User: The target is a bacterial stress-response A/B barrel domain-containing protein.

Target sequence: MLKHIVMWKLKEFAEGKTKAENALIMKESLERLVGIVPEIISLQVGINEKESDMAYDAVLISTFADAEALARYKVHPEHVKVSDYCKKIRESRTFVDFTE

Starting nanobody: QVQLVESGGGLVQPGGSLRLSCAASGFTFSEYEMNWVRQPPGKGLEWVSDIGSFGVFTTYADSVEGRFTIIRDNDKKMVYLQMTSLKTEDTAVYYCARGVYIYSGGLIRRILTYEGQGTQVTVSS

This is the structural model for those sequences.
Amino acid sequence: MLKHIVMWKLKEFAEGKTKAENALIMKESLERLVGIVPEIISLQVGINEKESDMAYDAVLISTFADAEALARYKVHPEHVKVSDYCKKIRESRTFVDFTE
Amino acid sequence: QVQLVESGGGLVQPGGSLRLSCAASGFTFSEYEMNWVRQPPGKGLEWVSDIGSFGVFTTYADSVEGRFTIIRDNDKKMVYLQMTSLKTEDTAVYYCARGVYIYSGGLIRRILTYEGQGTQVTVSS
């Protein structure tokens, strides 16, 4: 199974909303894809609870059958809507993909 | 006490339009995703649409996409369903429902909770 791990730093203000509000929107919009995008085996978004110079603001932890399933997820219309929103609110993004 | 009160249904010809309303009370409306579901005559519940708690994201069943629009007003605690290009297949009792997430064993499940009587939509020539 393939793990897709993503972390974001969010802008303090974007899309007419604060970082805290945008983090909740991001969490809700990604987690609701479960049951919409059949390729998702599991998906959870965590929001950072403790401020630190080294801390990111949010993390996606997701599982797919393989790289081909992840690729289909990335181009799914409902995921594309969320991804486009994430591009507008993020300051930076990093990821790790690995098989377990 | 949680309440959802649906209204705006009626008799309409194919190709017509209707706007359904759902008034919410007894919970923090802005914290919940809201849904429209319908029950056609003699059939089970069929999901129609949802809208995220901030009103930013919407999703529709394939059968209604392009014809129906879900809208929410968090200040008024209202959800609407704007229906256009109605077909006889759209005949049903329409309910609004809260989306509730259950997190268990690393899995997320969404269940819908219903509190209202629904509103009847009849599409007939």

Expert: Every structure and every effect on binding described here comes from computation rather than experiment.

User: Numbering each chain sequentially, the first round mutates the binder's Asp50 to Gln and Thr58 to Asn. What happens?

Expert: Asp50 forms a salt bridge with target Arg32, while Thr58 only grazes target Arg32, Glu78 and Lys81. The pair is expected to reduce affinity sharply, so the starting design remains the current lead. No reliable binding pose emerges. Losing the salt bridge is a plausible cause, though the two mutations are not separated.

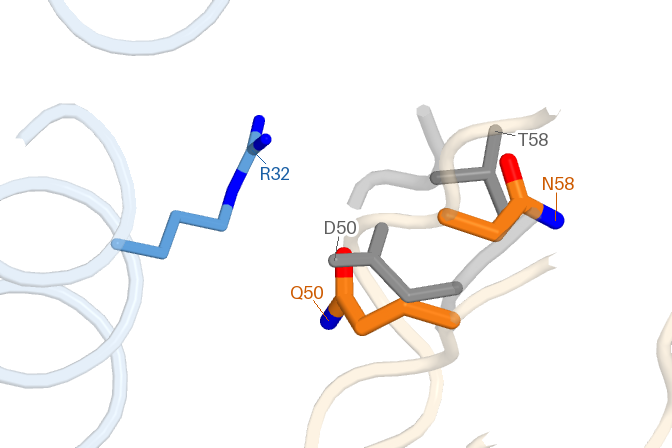
Asp50 to Gln and Thr58 to Asn beside target Arg32, with old side chains gray, new ones orange and target residues blue. Throughout, dashed lines are the polar contacts of just the one model drawn; the text goes by what most predictions agree on, which may be fewer bonds.

User: What about binder Glu33 to Ile with Tyr101 to Phe?

Expert: Glu33 lies against target Glu28 and Arg32, bridging to the arginine but sharing the glutamate's charge. Tyr101 rests on Arg32. This round is expected to enhance affinity, and both mutations enter the current lead. Ile33 keeps both neighbours, Phe101 touches target Glu31 as well as Arg32, and binder Thr59 gains a hydrogen bond to target Glu78. Relief of charge repulsion may contribute.

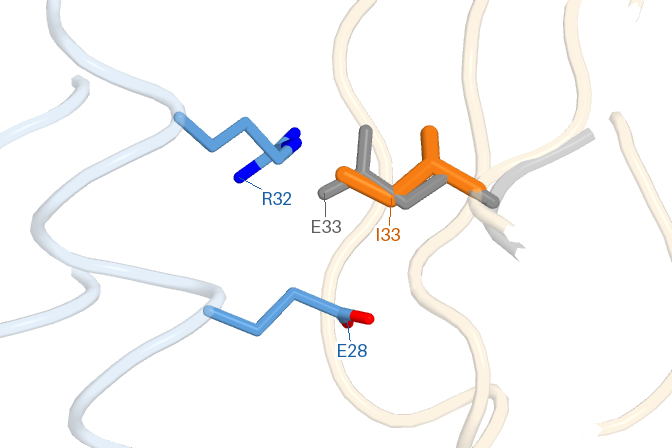
Glu33 to Ile with target Glu28 and Arg32.

User: How do binder Phe54 to Leu and Phe57 to Asp fare?

Expert: Phe54 contacts target Glu21, Leu24 and Ile25, and Phe57 sits among target Ile25, Ser29, Lys81, Val82 and Tyr85. A large reduction in affinity is expected, and the current lead stands. The variant cannot be placed with confidence. Probably a smaller side chain and a carboxylate are poor substitutes for two rings on this partly hydrophobic helical surface.

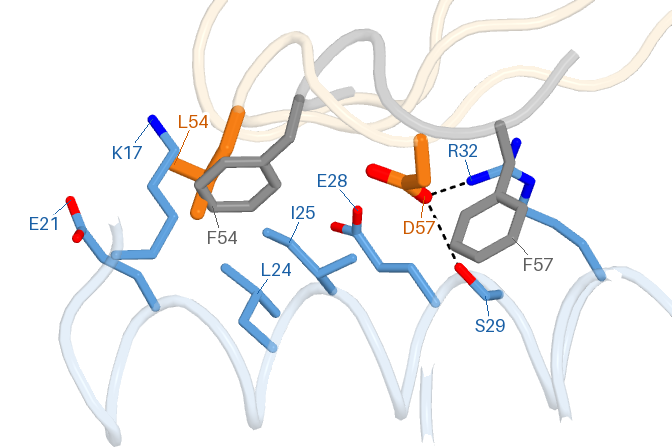
Phe54 to Leu and Phe57 to Asp with target Lys17, Glu21, Leu24, Ile25, Glu28, Ser29 and Arg32.

User: And Ser53 to Tyr with Phe57 to Gln in the binder?

Expert: Ser53 hydrogen-bonds to target Glu28, including through the backbone, and Phe57 covers the patch around target Ile25 and Tyr85. These mutations are expected to reduce affinity greatly and are dropped. There is no dependable pose to inspect, but tyrosine may be too bulky for the serine's site, and glutamine lacks the ring's nonpolar face.

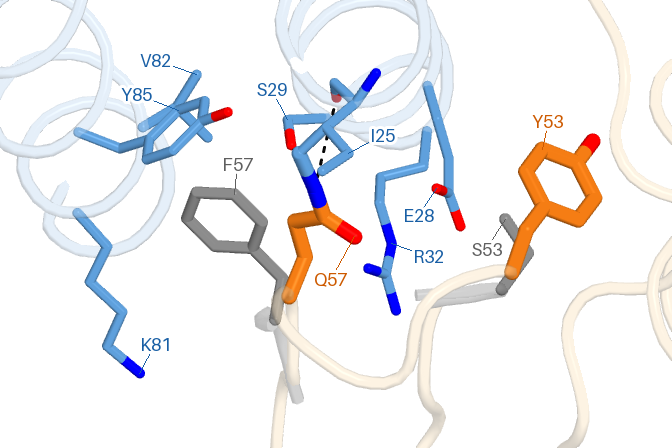
Ser53 to Tyr and Phe57 to Gln with target Ile25, Glu28, Ser29, Arg32, Lys81, Val82 and Tyr85.

User: What comes of binder Asp50 to Glu and Val56 to Glu?

Expert: Asp50 pairs with target Arg32, and Val56 lightly brushes target Lys17 and Ile25. Expected affinity falls steeply, leaving the current lead in place. The binding geometry is uncertain. Position 50 keeps its charge, so the trouble may be its extra length, the new acid near Ile25, or both.

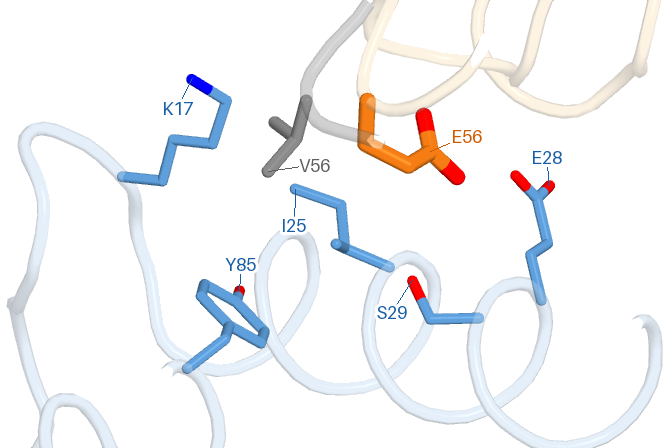
Val56 to Glu with target Lys17, Ile25, Glu28, Ser29 and Tyr85.

User: The next round makes binder Ile33 to Glu and Thr59 to His. What is predicted?

Expert: Ile33 touches target Glu28 and Arg32. Thr59 hydrogen-bonds to target Arg32 and Glu78 and leans on the latter. The combination is expected to enhance affinity and becomes the current lead. His59 both hydrogen-bonds to Arg32 and lies against it, while Glu33 sits beside Glu28 again without its former salt bridge. That suggests the histidine supplies the gain, though this round alone cannot show it.

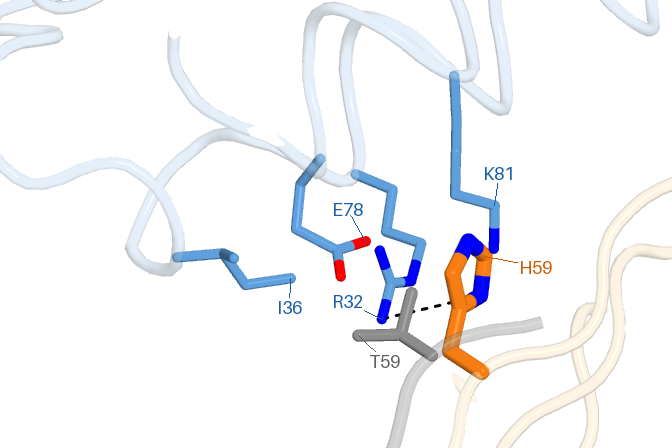
Thr59 to His with target Arg32, Ile36, Glu78 and Lys81.

User: What does binder Glu33 to Ile do on its own?

Expert: Glu33 presses against the like-charged target Glu28. Enhanced affinity is expected, so Ile33 joins His59 and Phe101 in the current lead. Isoleucine contacts both Glu28 and target Arg32, probably fitting against their carbon stems without the repulsion. This design differs from the second round's only by His59, so the histidine also earns credit of its own.

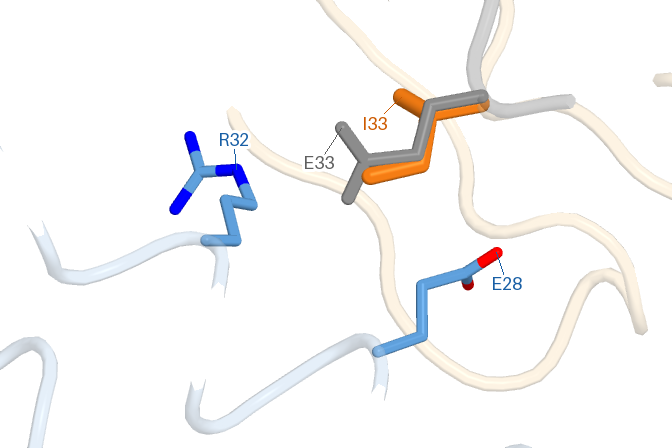
Glu33 to Ile beside target Glu28 and Arg32.

User: How about binder Phe57 to Trp?

Expert: Phe57 nestles among target Ile25, Ser29, Lys81, Val82 and Tyr85. Tryptophan is expected to reduce affinity markedly, so phenylalanine stays. The larger ring adds a hydrogen bond to Ser29 but gives up Ile25, and binder Val56 loses its contact with Tyr85. The site seems to reward a close fit more than an extra polar bond.

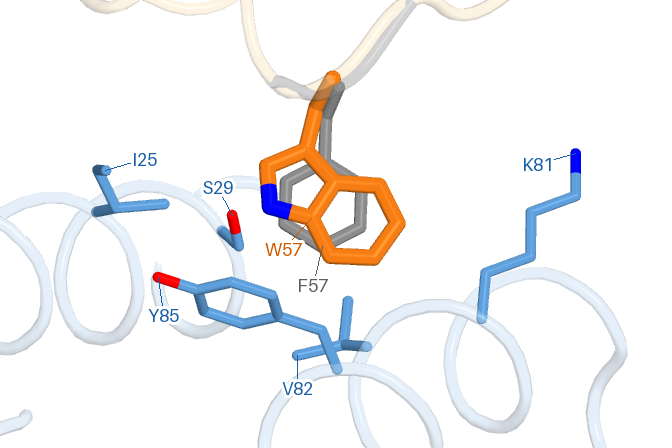
Phe57 to Trp with target Ile25, Ser29, Lys81, Val82 and Tyr85.

User: And binder Asp50 to Tyr?

Expert: Asp50 supplies the salt bridge to target Arg32. The expected result is a large reduction in affinity, and the mutation is discarded. Tyr50 still touches Arg32 but has no charge to pair with it. Binder His59 trades Arg32 for target Ile36 and Glu78, and binder Leu107 reaches target Ser42. These new contacts apparently cannot replace the hold on the arginine.

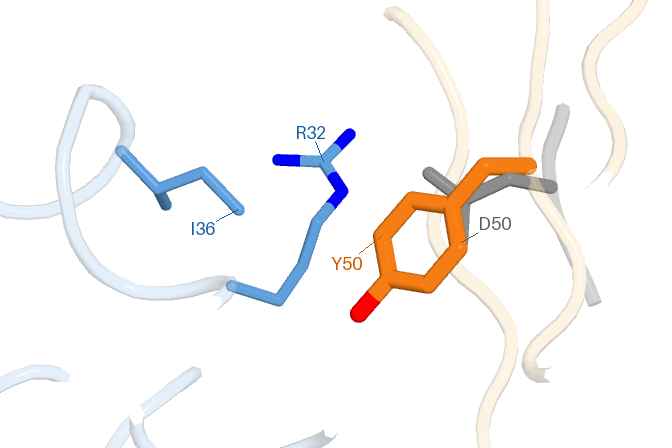
Asp50 to Tyr with target Arg32 and Ile36.

User: What follows from binder His59 to Gln?

Expert: In the current lead, His59 rests against target Arg32. This mutation is expected to reduce affinity strongly and is not kept. Glutamine also rests against Arg32, so the contacts do not explain the loss. Perhaps the flat, rigid ring fits the arginine better than a flexible amide does.

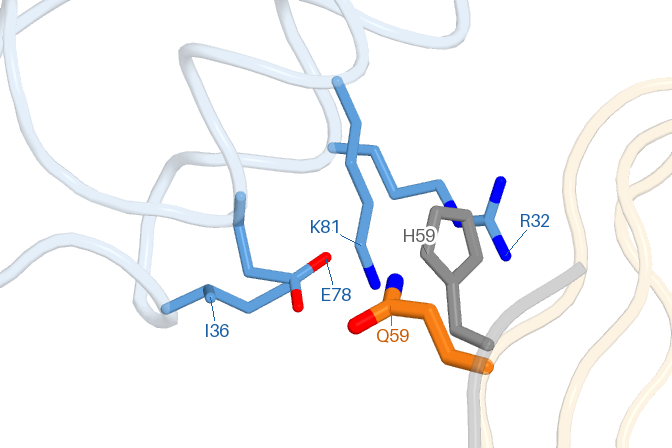
His59 to Gln with target Arg32, Ile36, Glu78 and Lys81.

User: What about binder Gly52 to Val with Tyr103 to Ala?

Expert: Gly52 just skims target Glu28, while Tyr103 lies against target Glu31 and hydrogen-bonds to it. Greatly reduced affinity is expected, so the current lead is unchanged. No trustworthy pose results. Valine may crowd a tight spot, and alanine cannot make the tyrosine's side-chain contacts, but their shares are unknown.

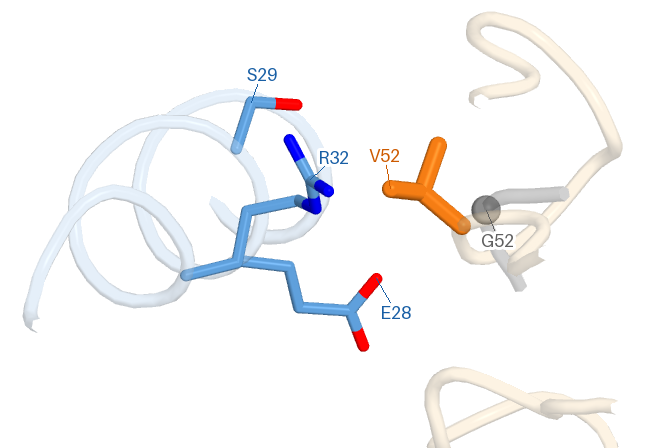
Gly52 to Val with target Glu28, Ser29 and Arg32.

User: How does the binder respond to Val56 to Trp and Arg110 to Glu?

Expert: Val56 now contacts target Ile25 and Tyr85, and Arg110 holds a positive charge near target Arg32. Together the mutations are expected to reduce affinity severely, and neither is carried forward. The complex has no well-defined arrangement. Reversing the charge looks attractive on paper, but tryptophan's bulk may outweigh any benefit, or the glutamate may itself be unsuitable.

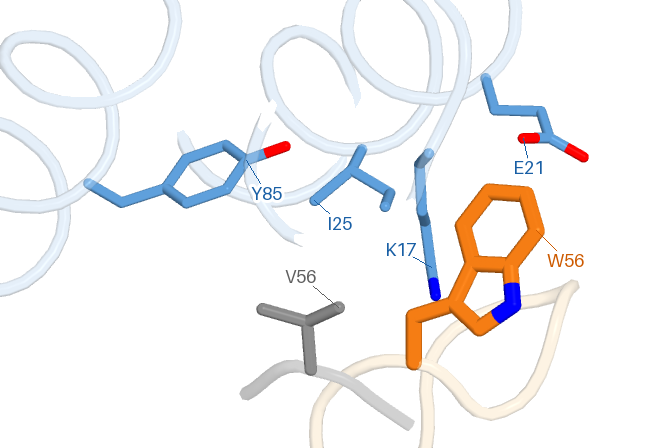
Val56 to Trp with target Lys17, Glu21, Ile25 and Tyr85.

User: And binder Phe57 to Asp with Phe101 to Arg?

Expert: Phe57 spans the target helices carrying Ile25 and Tyr85, and Phe101 covers target Glu31 and Arg32. Expected affinity drops heavily, so both rings stay. Without a reliable pose, the reasons are guesses: aspartate may be costly to bury, and arginine may be repelled by Arg32.

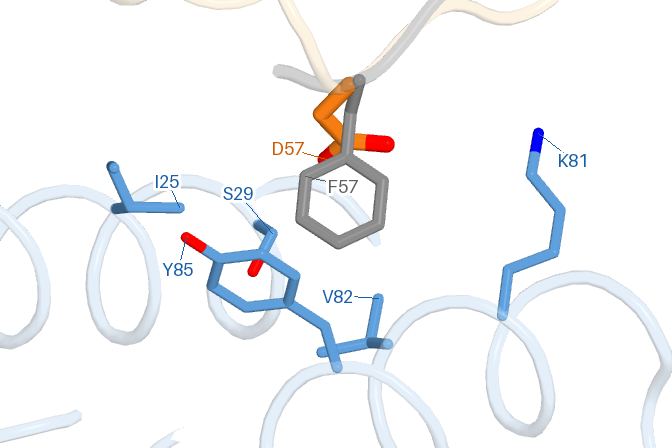
Phe57 to Asp, laid onto the earlier design's pose, with target Ile25, Ser29, Lys81, Val82 and Tyr85.

User: What does binder His59 to Asp give?

Expert: His59 lies against target Arg32. Aspartate is expected to reduce affinity, though less than glutamine does, and histidine is retained. Asp59 forms a salt bridge with Arg32 but also approaches the negative target Glu78. That repulsion and the missing ring probably outweigh the new pairing.

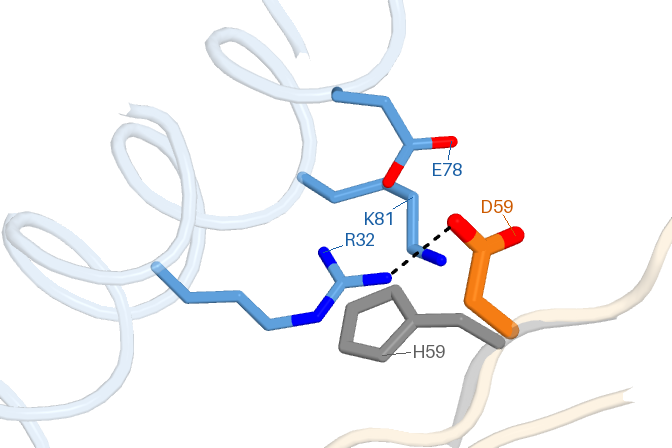
His59 to Asp with target Arg32, Glu78 and Lys81.

User: How about binder Gly52 to Asn and Arg110 to Ile?

Expert: Gly52 scarcely meets target Glu28, and Arg110 sits near the like-charged target Arg32. This pair is expected to reduce affinity substantially and is set aside. Asn52 hydrogen-bonds to Glu28, Ile110 touches Arg32, and binder Phe101 reaches Glu28. However, binder His59 exchanges Arg32 for target Ile36 and Glu78, while binder Phe54 and Val56 lose target Lys17 and Tyr85, respectively. The local gains may come at the cost of unsettling the wider interface.

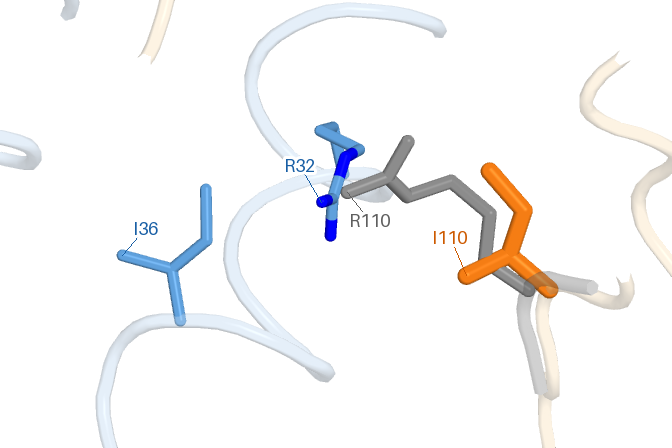
Arg110 to Ile with target Arg32 and Ile36.

User: What happens with binder Phe101 to Tyr and Tyr103 to Pro?

Expert: Phe101 contacts target Glu31 and Arg32, and Tyr103 touches and hydrogen-bonds to Glu31. A steep reduction in affinity is expected, so the current lead holds. Tyr101 only brushes Glu31, Pro103 makes no lasting contact, and binder Ile108 loses target Gln44. Proline may reshape the loop, although its effect is not isolated.

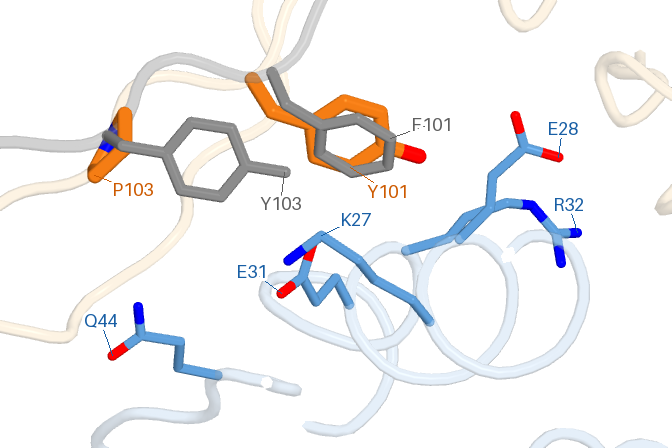
Phe101 to Tyr and Tyr103 to Pro with target Lys27, Glu28, Glu31, Arg32 and Gln44.

User: Which design is best overall?

Expert: It carries Glu33 to Ile, Thr59 to His and Tyr101 to Phe, which together are expected to enhance affinity greatly over the start. Its interface is predicted with confidence.

Final sequence: QVQLVESGGGLVQPGGSLRLSCAASGFTFSEYIMNWVRQPPGKGLEWVSDIGSFGVFTHYADSVEGRFTIIRDNDKKMVYLQMTSLKTEDTAVYYCARGVFIYSGGLIRRILTYEGQGTQVTVSS

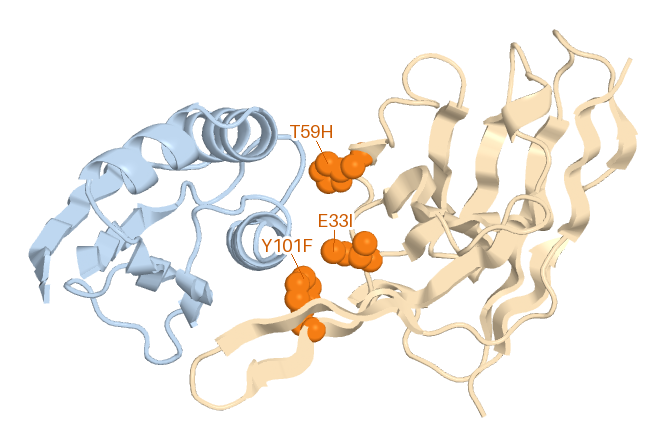
The whole final complex, with the target pale blue, the binder pale orange and side chains that differ from the start as orange spheres.

User: What does this target want from a binder?

Expert: The predictions favor surrounding target Arg32 with the binder's Asp50 for charge pairing, His59 for ring contact, and a nonpolar Ile33 that also suits target Glu28. Binder Phe101 sits there too, though its own benefit is not isolated. On the helical patch around target Ile25 and Tyr85, they favor the binder's hydrophobic Phe54, Val56 and especially Phe57, where even tryptophan fares badly. Binder Ser53 and Tyr103 add hydrogen bonds to target Glu28 and Glu31, respectively.

They disfavor tyrosine at binder position 50, glutamate at 33, and glutamine or aspartate at 59. Judging only from paired mutations, they also disfavor enlarging Gly52, making position 57 polar, or replacing Tyr103. A new hydrogen bond or salt bridge appears to be a poor trade when it disturbs the existing fit.